Engineer: The target is a ferrous iron transporter FeoA-like domain-containing protein: MSAFTLDRLSQGREAVIKRLLPDSLPFRQKLLAMGMTPGCKLTVMQIAPLGDPIEINLRGFLLCLRRREAAAIEVEVVA

The starting antibody Fv, numbered sequentially along each chain, is: VH: QVQLVQSGAEVKKPGASVKVSCKASGYGVTDPNANWVRQAPRQGLEWMGMIFPFYDYTRYAQKFKDRVTMTRDTSTSTVYMELSSLRSEDTAVYYCARSAYDPKKDRLSAYWGQGTLVTVSS VL: DIVMTQTPLSLSVTPGQPASISCRSSESLVSNSGANALYWYLHKPGQPPQLLIYLASERASGVPDRFSGSGSGTDFTLKISRVEAEDVGVYYCMQLPKVPFTFGGGTKVEIK

Predicted starting complex, target first:
Amino acid sequence: MSAFTLDRLSQGREAVIKRLLPDSLPFRQKLLAMGMTPGCKLTVMQIAPLGDPIEINLRGFLLCLRRREAAAIEVEVVA
Amino acid sequence: QVQLVQSGAEVKKPGASVKVSCKASGYGVTDPNANWVRQAPRQGLEWMGMIFPFYDYTRYAQKFKDRVTMTRDTSTSTVYMELSSLRSEDTAVYYCARSAYDPKKDRLSAYWGQGTLVTVSS
Amino acid sequence: DIVMTQTPLSLSVTPGQPASISCRSSESLVSNSGANALYWYLHKPGQPPQLLIYLASERASGVPDRFSGSGSGTDFTLKISRVEAEDVGVYYCMQLPKVPFTFGGGTKVEIK
Repeated sequence: MSAFTLDRLSQGREAVIKRLLPDSLPFRQKLLAMGMTPGCKLTVMQIAPLGDPIEINLRGFLLCLRRREAAAIEVEVVA
Repeated sequence: QVQLVQSGAEVKKPGASVKVSCKASGYGVTDPNANWVRQAPRQGLEWMGMIFPFYDYTRYAQKFKDRVTMTRDTSTSTVYMELSSLRSEDTAVYYCARSAYDPKKDRLSAYWGQGTLVTVSS
Repeated sequence: DIVMTQTPLSLSVTPGQPASISCRSSESLVSNSGANALYWYLHKPGQPPQLLIYLASERASGVPDRFSGSGSGTDFTLKISRVEAEDVGVYYCMQLPKVPFTFGGGTKVEIK
């Protein structure tokens, strides 16, 4: 019921990062170092079985996130 | 600077396996993924698969799925590609490649290992 | 698999002159947001491949601005505004959207 987060995207969806939520604090520097910054566009490439990890294309390169990490990233779905 | 150093050339008989290593050094070795690409003699580049080392998560090209295993040792910043049931058409130079985001330039950088020649002959 | 077709197969270029390489994909590479996951690599003799262009038009870090990429959907072009001796090698396009990631057949660029 709160912010729409990256972990809720289905495979193939595109979104723009709005912000890193407070729950990201334990791993925020890791996310920032990977380029997970507001305004950055991403595509969900593959969701592993059991829903974790989530593979995304960010800024033209591929990276993975744990579902719990993705849940701390607020996004806006690209129409 | 980031460097990717691969294990040395190997000569194998048909039916054997080969395991190629790729060690990353320098800062910027934070993930995201490592790709394996090969080039057979007089041919183009062929993507084999990739591994995300911190998650031990892999995706393989269907062509290789039953014969390739990609693994990692995060303590040594090393990824491995093992190809089994070798055939003569597996003779190729095998490359590992990784990308890194440069936040200061807002640009990608890509890094490739020097390549490992694997020769399969009887 | 997405087939990537490059033309020409080879180029022989006078130093300082422009060069243009085409890449066509068997399926559209453009996303709903307009992004094209198309990449250009240069494989110089005796060296591993190197990334030149990502997302069809973005230069990778350290790549000179004489290299430019353009195109959308199925038709893409790499241009070198003024070819230099260090640009010799085989150029490959690659698509990222669909596993397996596939390369074009390559375009060899030589100095004459």

Analyst: None of these binders has been made or tested; all structures and binding effects are predictions.

Engineer: Judge the heavy-chain mutant H:p.Arg59His against the start, our reference: does binding drop?

Analyst: Yes, it is predicted to drop sharply. In CDR-H2, H:Arg59 forms a salt bridge with target Glu55 and both hydrogen-bonds to and rests against target Gln46. Histidine is shorter and mostly neutral, so it probably cannot do the same, though the mutant yields no reliable pose to inspect.

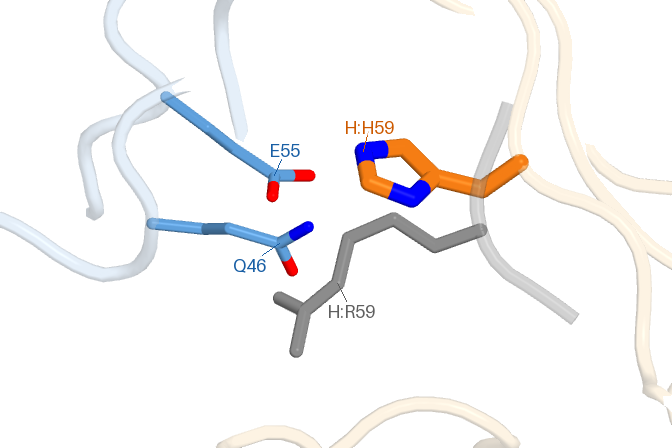
H:p.Arg59His, with the old side chain gray, the new one orange, and target Gln46 and Glu55 blue. In every panel, a dashed line is a polar contact in that particular model; a bond that most other predictions lack is treated as absent in the text.

Engineer: On the light chain, how's binding affected by L:p.Ala35Thr?

Analyst: Very positively, in the prediction. This CDR-L1 alanine has no consistent contact with the target, whereas threonine hydrogen-bonds to target Lys41. Its hydroxyl seems to give the lysine a polar partner while adding little bulk. This mutant becomes the reference.

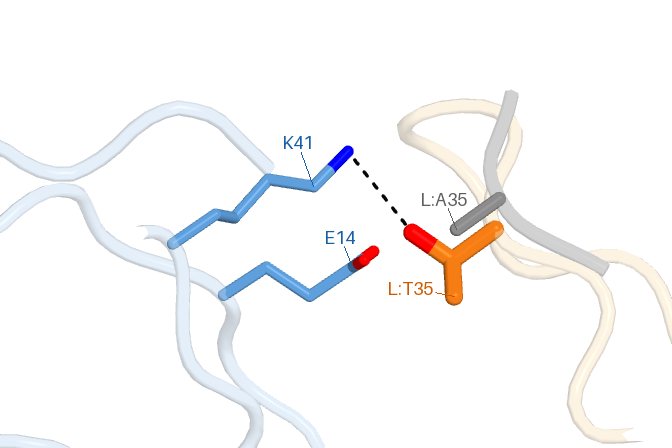
L:p.Ala35Thr beside target Glu14 and Lys41.

Engineer: Estimate whether L:p.Leu96Val improves, impairs, or maintains binding.

Analyst: It likely impairs it severely. L:Leu96 in CDR-L3 joins H:Met50, H:Phe52 and L:Phe101 in a hydrophobic cluster around target Leu62. Valine is one carbon shorter and may loosen that cluster, but the mutant cannot be placed on the target with confidence.

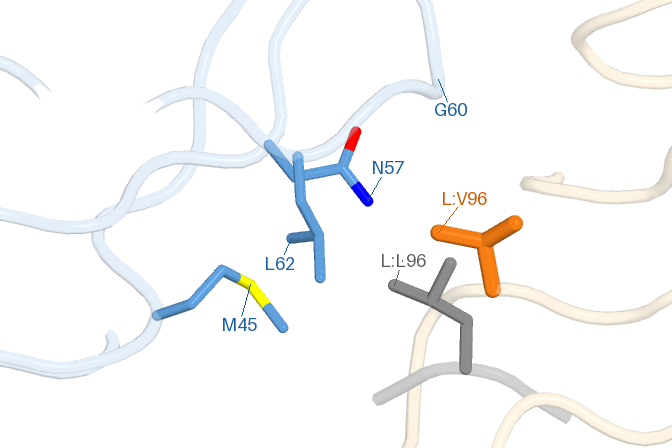
L:p.Leu96Val with target Met45, Asn57, Gly60 and Leu62.

Engineer: Is binding impaired by H:p.Tyr101Asp?

Analyst: Yes, predicted binding is badly impaired. The CDR-H3 tyrosine lies against target Met34, Gly35, Arg59 and Phe61. Aspartate makes a salt bridge to that arginine and still meets Phe61, but loses the other two, and L:Ser33 loses some contact with target Lys41. A charge pair apparently cannot replace the ring's broad surface.

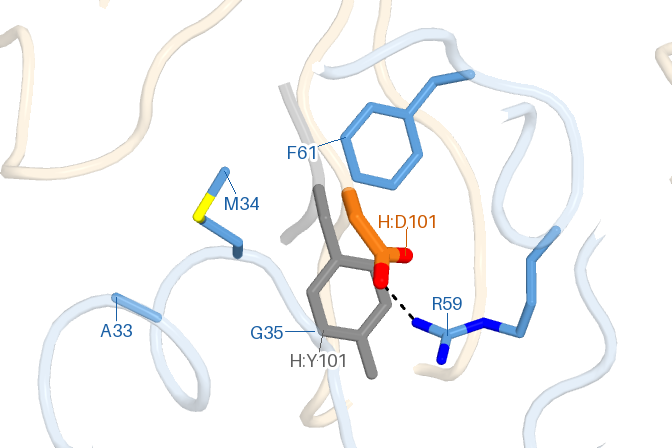
H:p.Tyr101Asp with target Ala33, Met34, Gly35, Arg59 and Phe61.

Engineer: Were the binder to carry L:p.Ser31Thr, how would it fare?

Analyst: Likely worse than the reference. Both side chains hydrogen-bond from CDR-L1 to target Glu14, and threonine also presses against it. The contacts don't explain the decline.

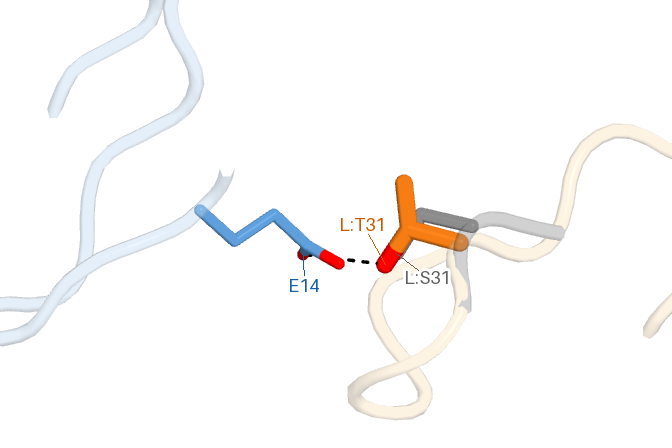
L:p.Ser31Thr next to target Glu14.

Engineer: Judge the L:p.Ser33Gly mutant: does binding drop?

Analyst: Yes, it is expected to drop. This CDR-L1 serine hydrogen-bonds to target Glu14 and Lys41 through both backbone and side chain, while glycine only grazes them. L:Asn32 also loses its backbone bond to Glu14, and L:Thr35 switches from Lys41 to Glu14. Removing the hydroxyl and freeing the backbone may unsettle the loop's polar network.

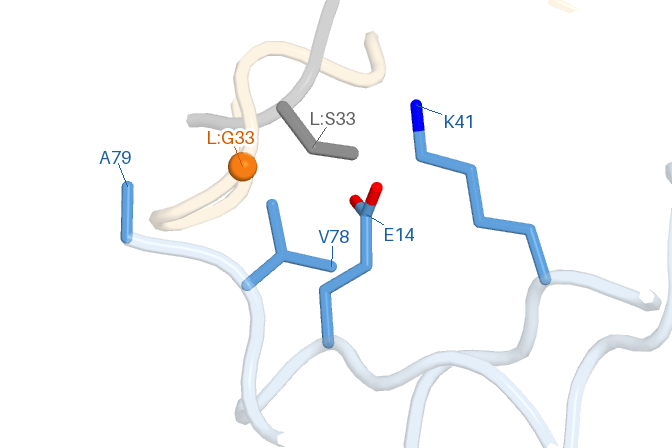
L:p.Ser33Gly with target Glu14, Lys41, Val78 and Ala79.

Engineer: Estimate whether L:p.Ala37Phe improves, impairs, or maintains binding.

Analyst: It likely improves it. Alanine here in CDR-L1 makes no lasting contact, but phenylalanine reaches Thr43, Met45 and Asn57 on the target's strands. Elsewhere, L:Tyr39 gains a hydrogen bond to target Asn57 and H:Phe54 meets target Lys30, while a few contacts slip, including H:Leu108 with target Gly60. The ring probably helps by covering unused surface. This is the new reference, with L:Thr35 retained.

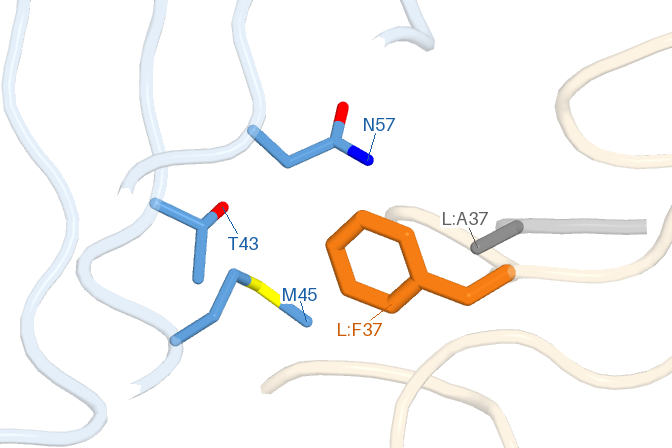
L:p.Ala37Phe with target Thr43, Met45 and Asn57.

Engineer: Is binding impaired by L:p.Ser33Tyr?

Analyst: Yes, it is modelled as impaired. Serine's hydrogen bonds to target Glu14 and Lys41 give way to one with target Arg13, and the ring leans on target Arg13, Glu14 and Val78. As with glycine, L:Asn32 loses its backbone bond to Glu14. The added surface seems worth less than the network serine supports.

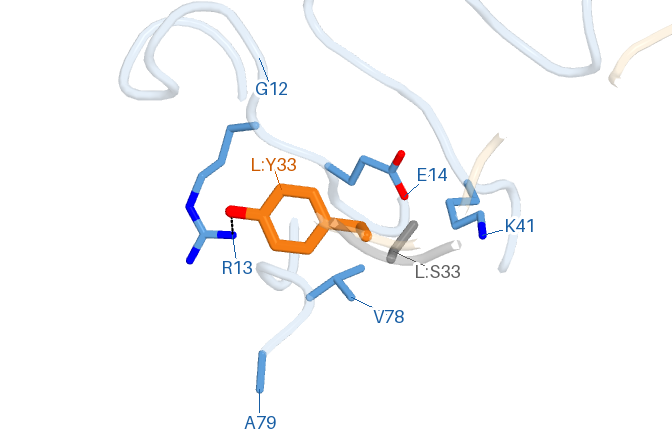
L:p.Ser33Tyr among target Gly12, Arg13, Glu14, Lys41, Val78 and Ala79.

Engineer: Were the binder to carry L:p.Leu96Val now that L:Phe37 is present, how would it fare?

Analyst: Likely worse than the reference. Valine still touches target Leu62, as leucine does, but H:Arg59 loses its hydrogen bond to target Gln46. A decline in both backgrounds suggests that leucine's reach and shape suit this cluster better.

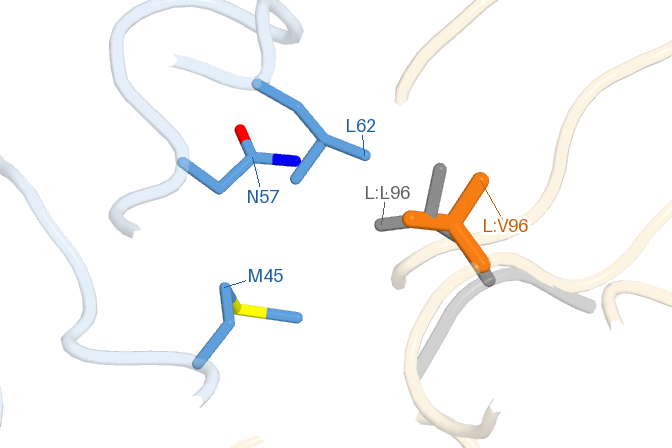
L:p.Leu96Val beside target Met45, Asn57 and Leu62.

Engineer: Judge the H:p.Phe54Asp mutant: does binding drop?

Analyst: No, predicted binding holds steady. The CDR-H2 phenylalanine rests on Lys30 in a target helix. Aspartate hardly reaches it and forms no salt bridge, while H:Thr30 picks up contact with target Met34. The ring appears dispensable, but with no gain the reference stays.

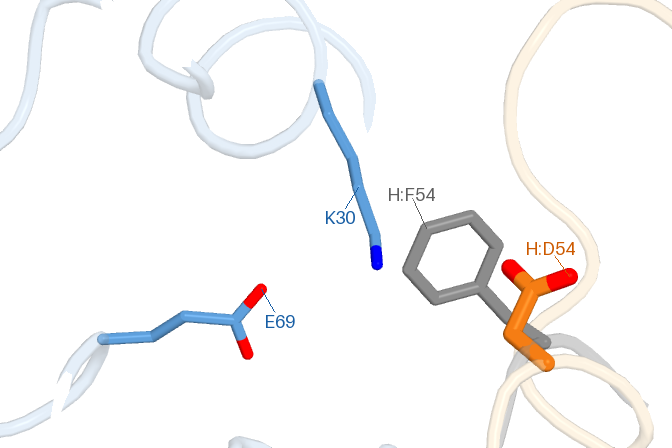
H:p.Phe54Asp near target Lys30 and Glu69.

Engineer: How's binding affected by L:p.Thr35His?

Analyst: Very negatively, as computed. Histidine sits against target Lys41 without threonine's hydrogen bond. Other bonds go too: L:Ser33 to target Lys41, the L:Asn32 backbone to target Glu14, and H:Arg59 to target Gln46. With alanine also far behind, this position seems to need a compact hydrogen-bonding side chain.

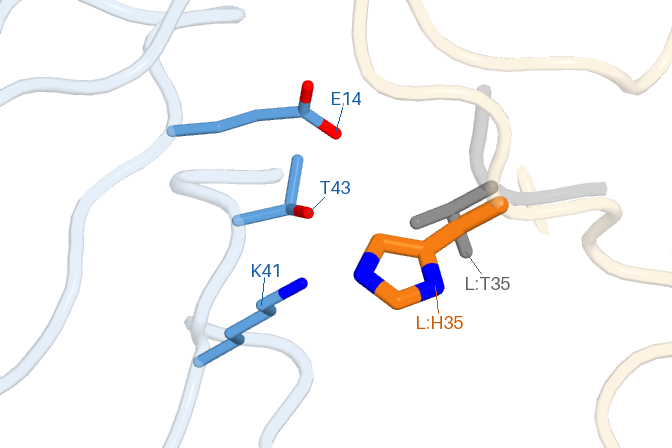
L:p.Thr35His with target Glu14, Lys41 and Thr43.

Engineer: Estimate whether H:p.Tyr55Phe improves, impairs, or maintains binding.

Analyst: It likely maintains it. This CDR-H2 tyrosine hydrogen-bonds to target Lys30, Glu69 and the Cys64 backbone. Phenylalanine gives up those bonds, yet stays against target Cys64, Leu65 and Arg66 and adds Pro53. The ring probably matters most, since polar groups left unpaired can often bond to water instead. The reference keeps tyrosine.

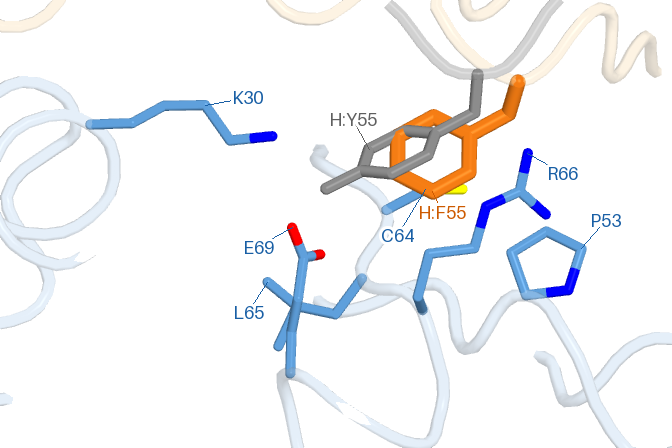
H:p.Tyr55Phe among target Lys30, Pro53, Cys64, Leu65, Arg66 and Glu69.

Engineer: Is binding impaired by H:p.Asn33Asp?

Analyst: Yes, it is predicted to weaken. Either residue at this CDR-H1 position only brushes target Leu62, so the contacts offer little explanation. A negative charge may be costly beside that hydrophobic patch.

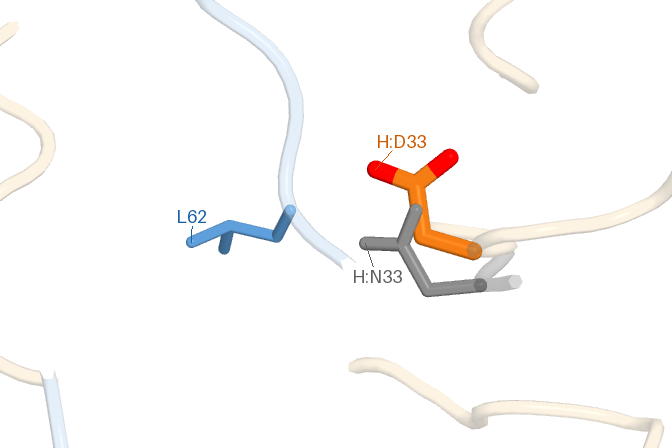
H:p.Asn33Asp next to target Leu62.

Engineer: Were the binder to carry H:p.Tyr101Trp, how would it fare?

Analyst: Likely on par with the reference, which stays. Tryptophan loses tyrosine's hydrogen bond to target Arg59 but still covers that residue and target Phe61. Set beside the aspartate mutant, this suggests aromatic packing counts for more here than a polar link.

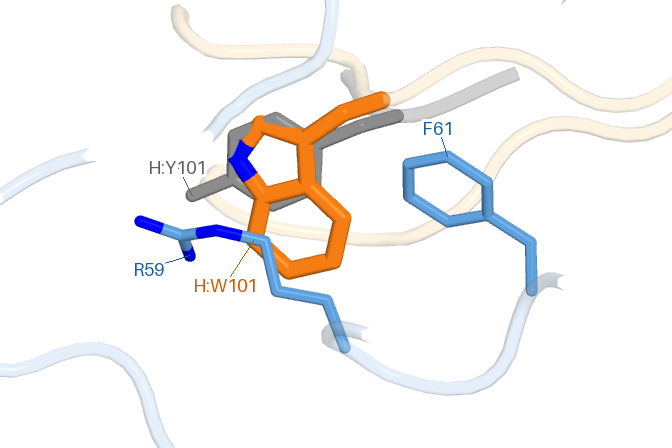
H:p.Tyr101Trp beside target Arg59 and Phe61.

Engineer: Judge the H:p.Tyr57Arg mutant: does binding drop?

Analyst: Yes, computed binding falls steeply. The CDR-H2 tyrosine covers target Ala48, Pro53 and Cys64, a largely nonpolar patch that a flexible, charged arginine presumably suits poorly. No dependable pose emerges for the mutant, so its contacts are unknown.

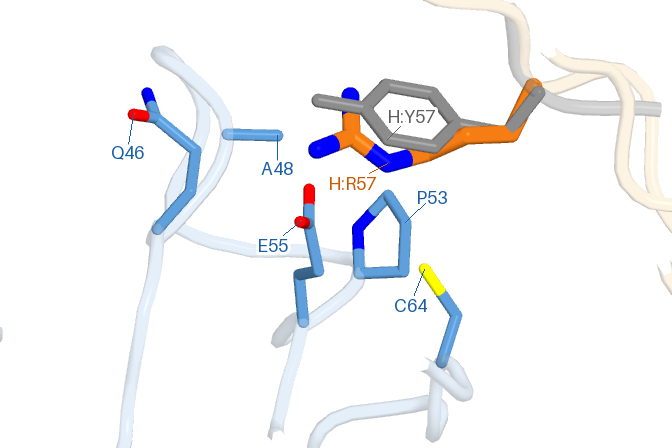
H:p.Tyr57Arg laid onto the reference pose, with target Gln46, Ala48, Pro53, Glu55 and Cys64.

Engineer: How's binding affected by H:p.Asn33Thr?

Analyst: It isn't, really, in the prediction. Where asparagine only skims target Leu62, threonine hydrogen-bonds to its backbone, and H:Thr30 gains contact with target Lys30 and Met34. However, H:Pro32 leaves target Phe61, and H:Tyr55 loses its bond to the target Cys64 backbone. These shifts may cancel, and unlike aspartate, threonine adds no charge. The reference is unchanged.

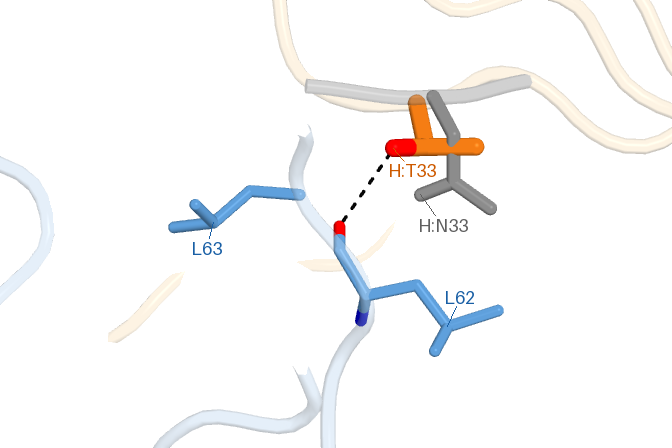
H:p.Asn33Thr with target Leu62 and Leu63.

Engineer: Estimate whether L:p.Ser31Val improves, impairs, or maintains binding.

Analyst: It likely impairs it. Valine trades serine's hydrogen bond to target Glu14 for contact with target Gly12 and Thr43. L:Asn32 and L:Ser33 lose their backbone bonds to Glu14, although L:Thr35 gains a bond to it. Since threonine at L:31 keeps a hydroxyl and also falls behind, a branched side chain may itself fit poorly.

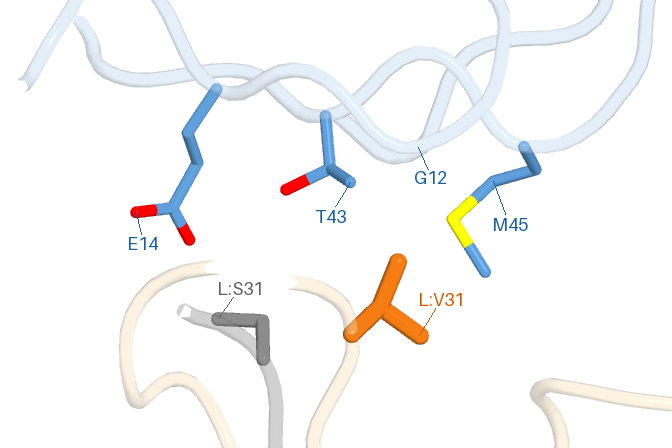
L:p.Ser31Val with target Gly12, Glu14, Thr43 and Met45.

Engineer: Which design comes out best overall?

Analyst: The one carrying L:p.Ala35Thr/L:p.Ala37Phe, predicted to bind far better than the start and with a confidently modelled interface: VH: QVQLVQSGAEVKKPGASVKVSCKASGYGVTDPNANWVRQAPRQGLEWMGMIFPFYDYTRYAQKFKDRVTMTRDTSTSTVYMELSSLRSEDTAVYYCARSAYDPKKDRLSAYWGQGTLVTVSS VL: DIVMTQTPLSLSVTPGQPASISCRSSESLVSNSGTNFLYWYLHKPGQPPQLLIYLASERASGVPDRFSGSGSGTDFTLKISRVEAEDVGVYYCMQLPKVPFTFGGGTKVEIK

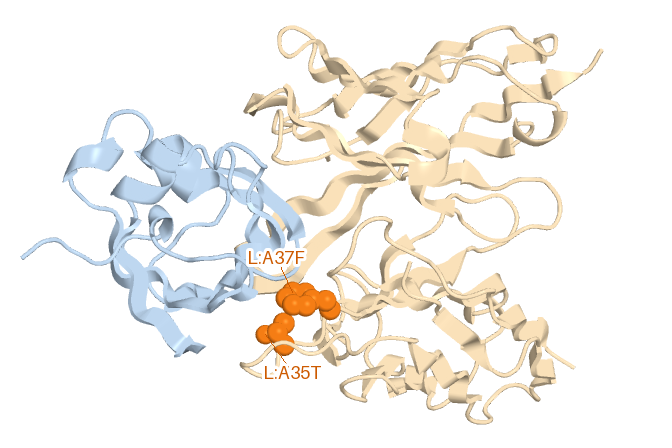
The whole complex, with the target pale blue, the binder pale orange, and the side chains from L:p.Ala35Thr/L:p.Ala37Phe as orange spheres.

Engineer: What does this target want from a binder?

Analyst: The predictions favor hydrophobic cover along the target strand from Phe61 to Leu65. That means leucine at L:96 against target Leu62, aromatic rings at H:55 and H:101, and tyrosine at H:57 over target Ala48, Pro53 and Cys64. Phenylalanine at L:37 extends the cover to target Thr43, Met45 and Asn57.

For polar contacts, they favor arginine at H:59 for target Gln46 and Glu55, and small hydroxyl side chains facing target Glu14 and Lys41: serine at L:31 and L:33, threonine at L:35. The H:54 ring and the H:55 hydroxyl each look optional, and H:33 accepts asparagine or threonine.

They argue against shortening L:Leu96 or H:Arg59, putting aspartate at H:33 or H:101 or arginine at H:57, and disturbing CDR-L1 with branching at L:31, glycine at L:33, or rings at L:33 or L:35.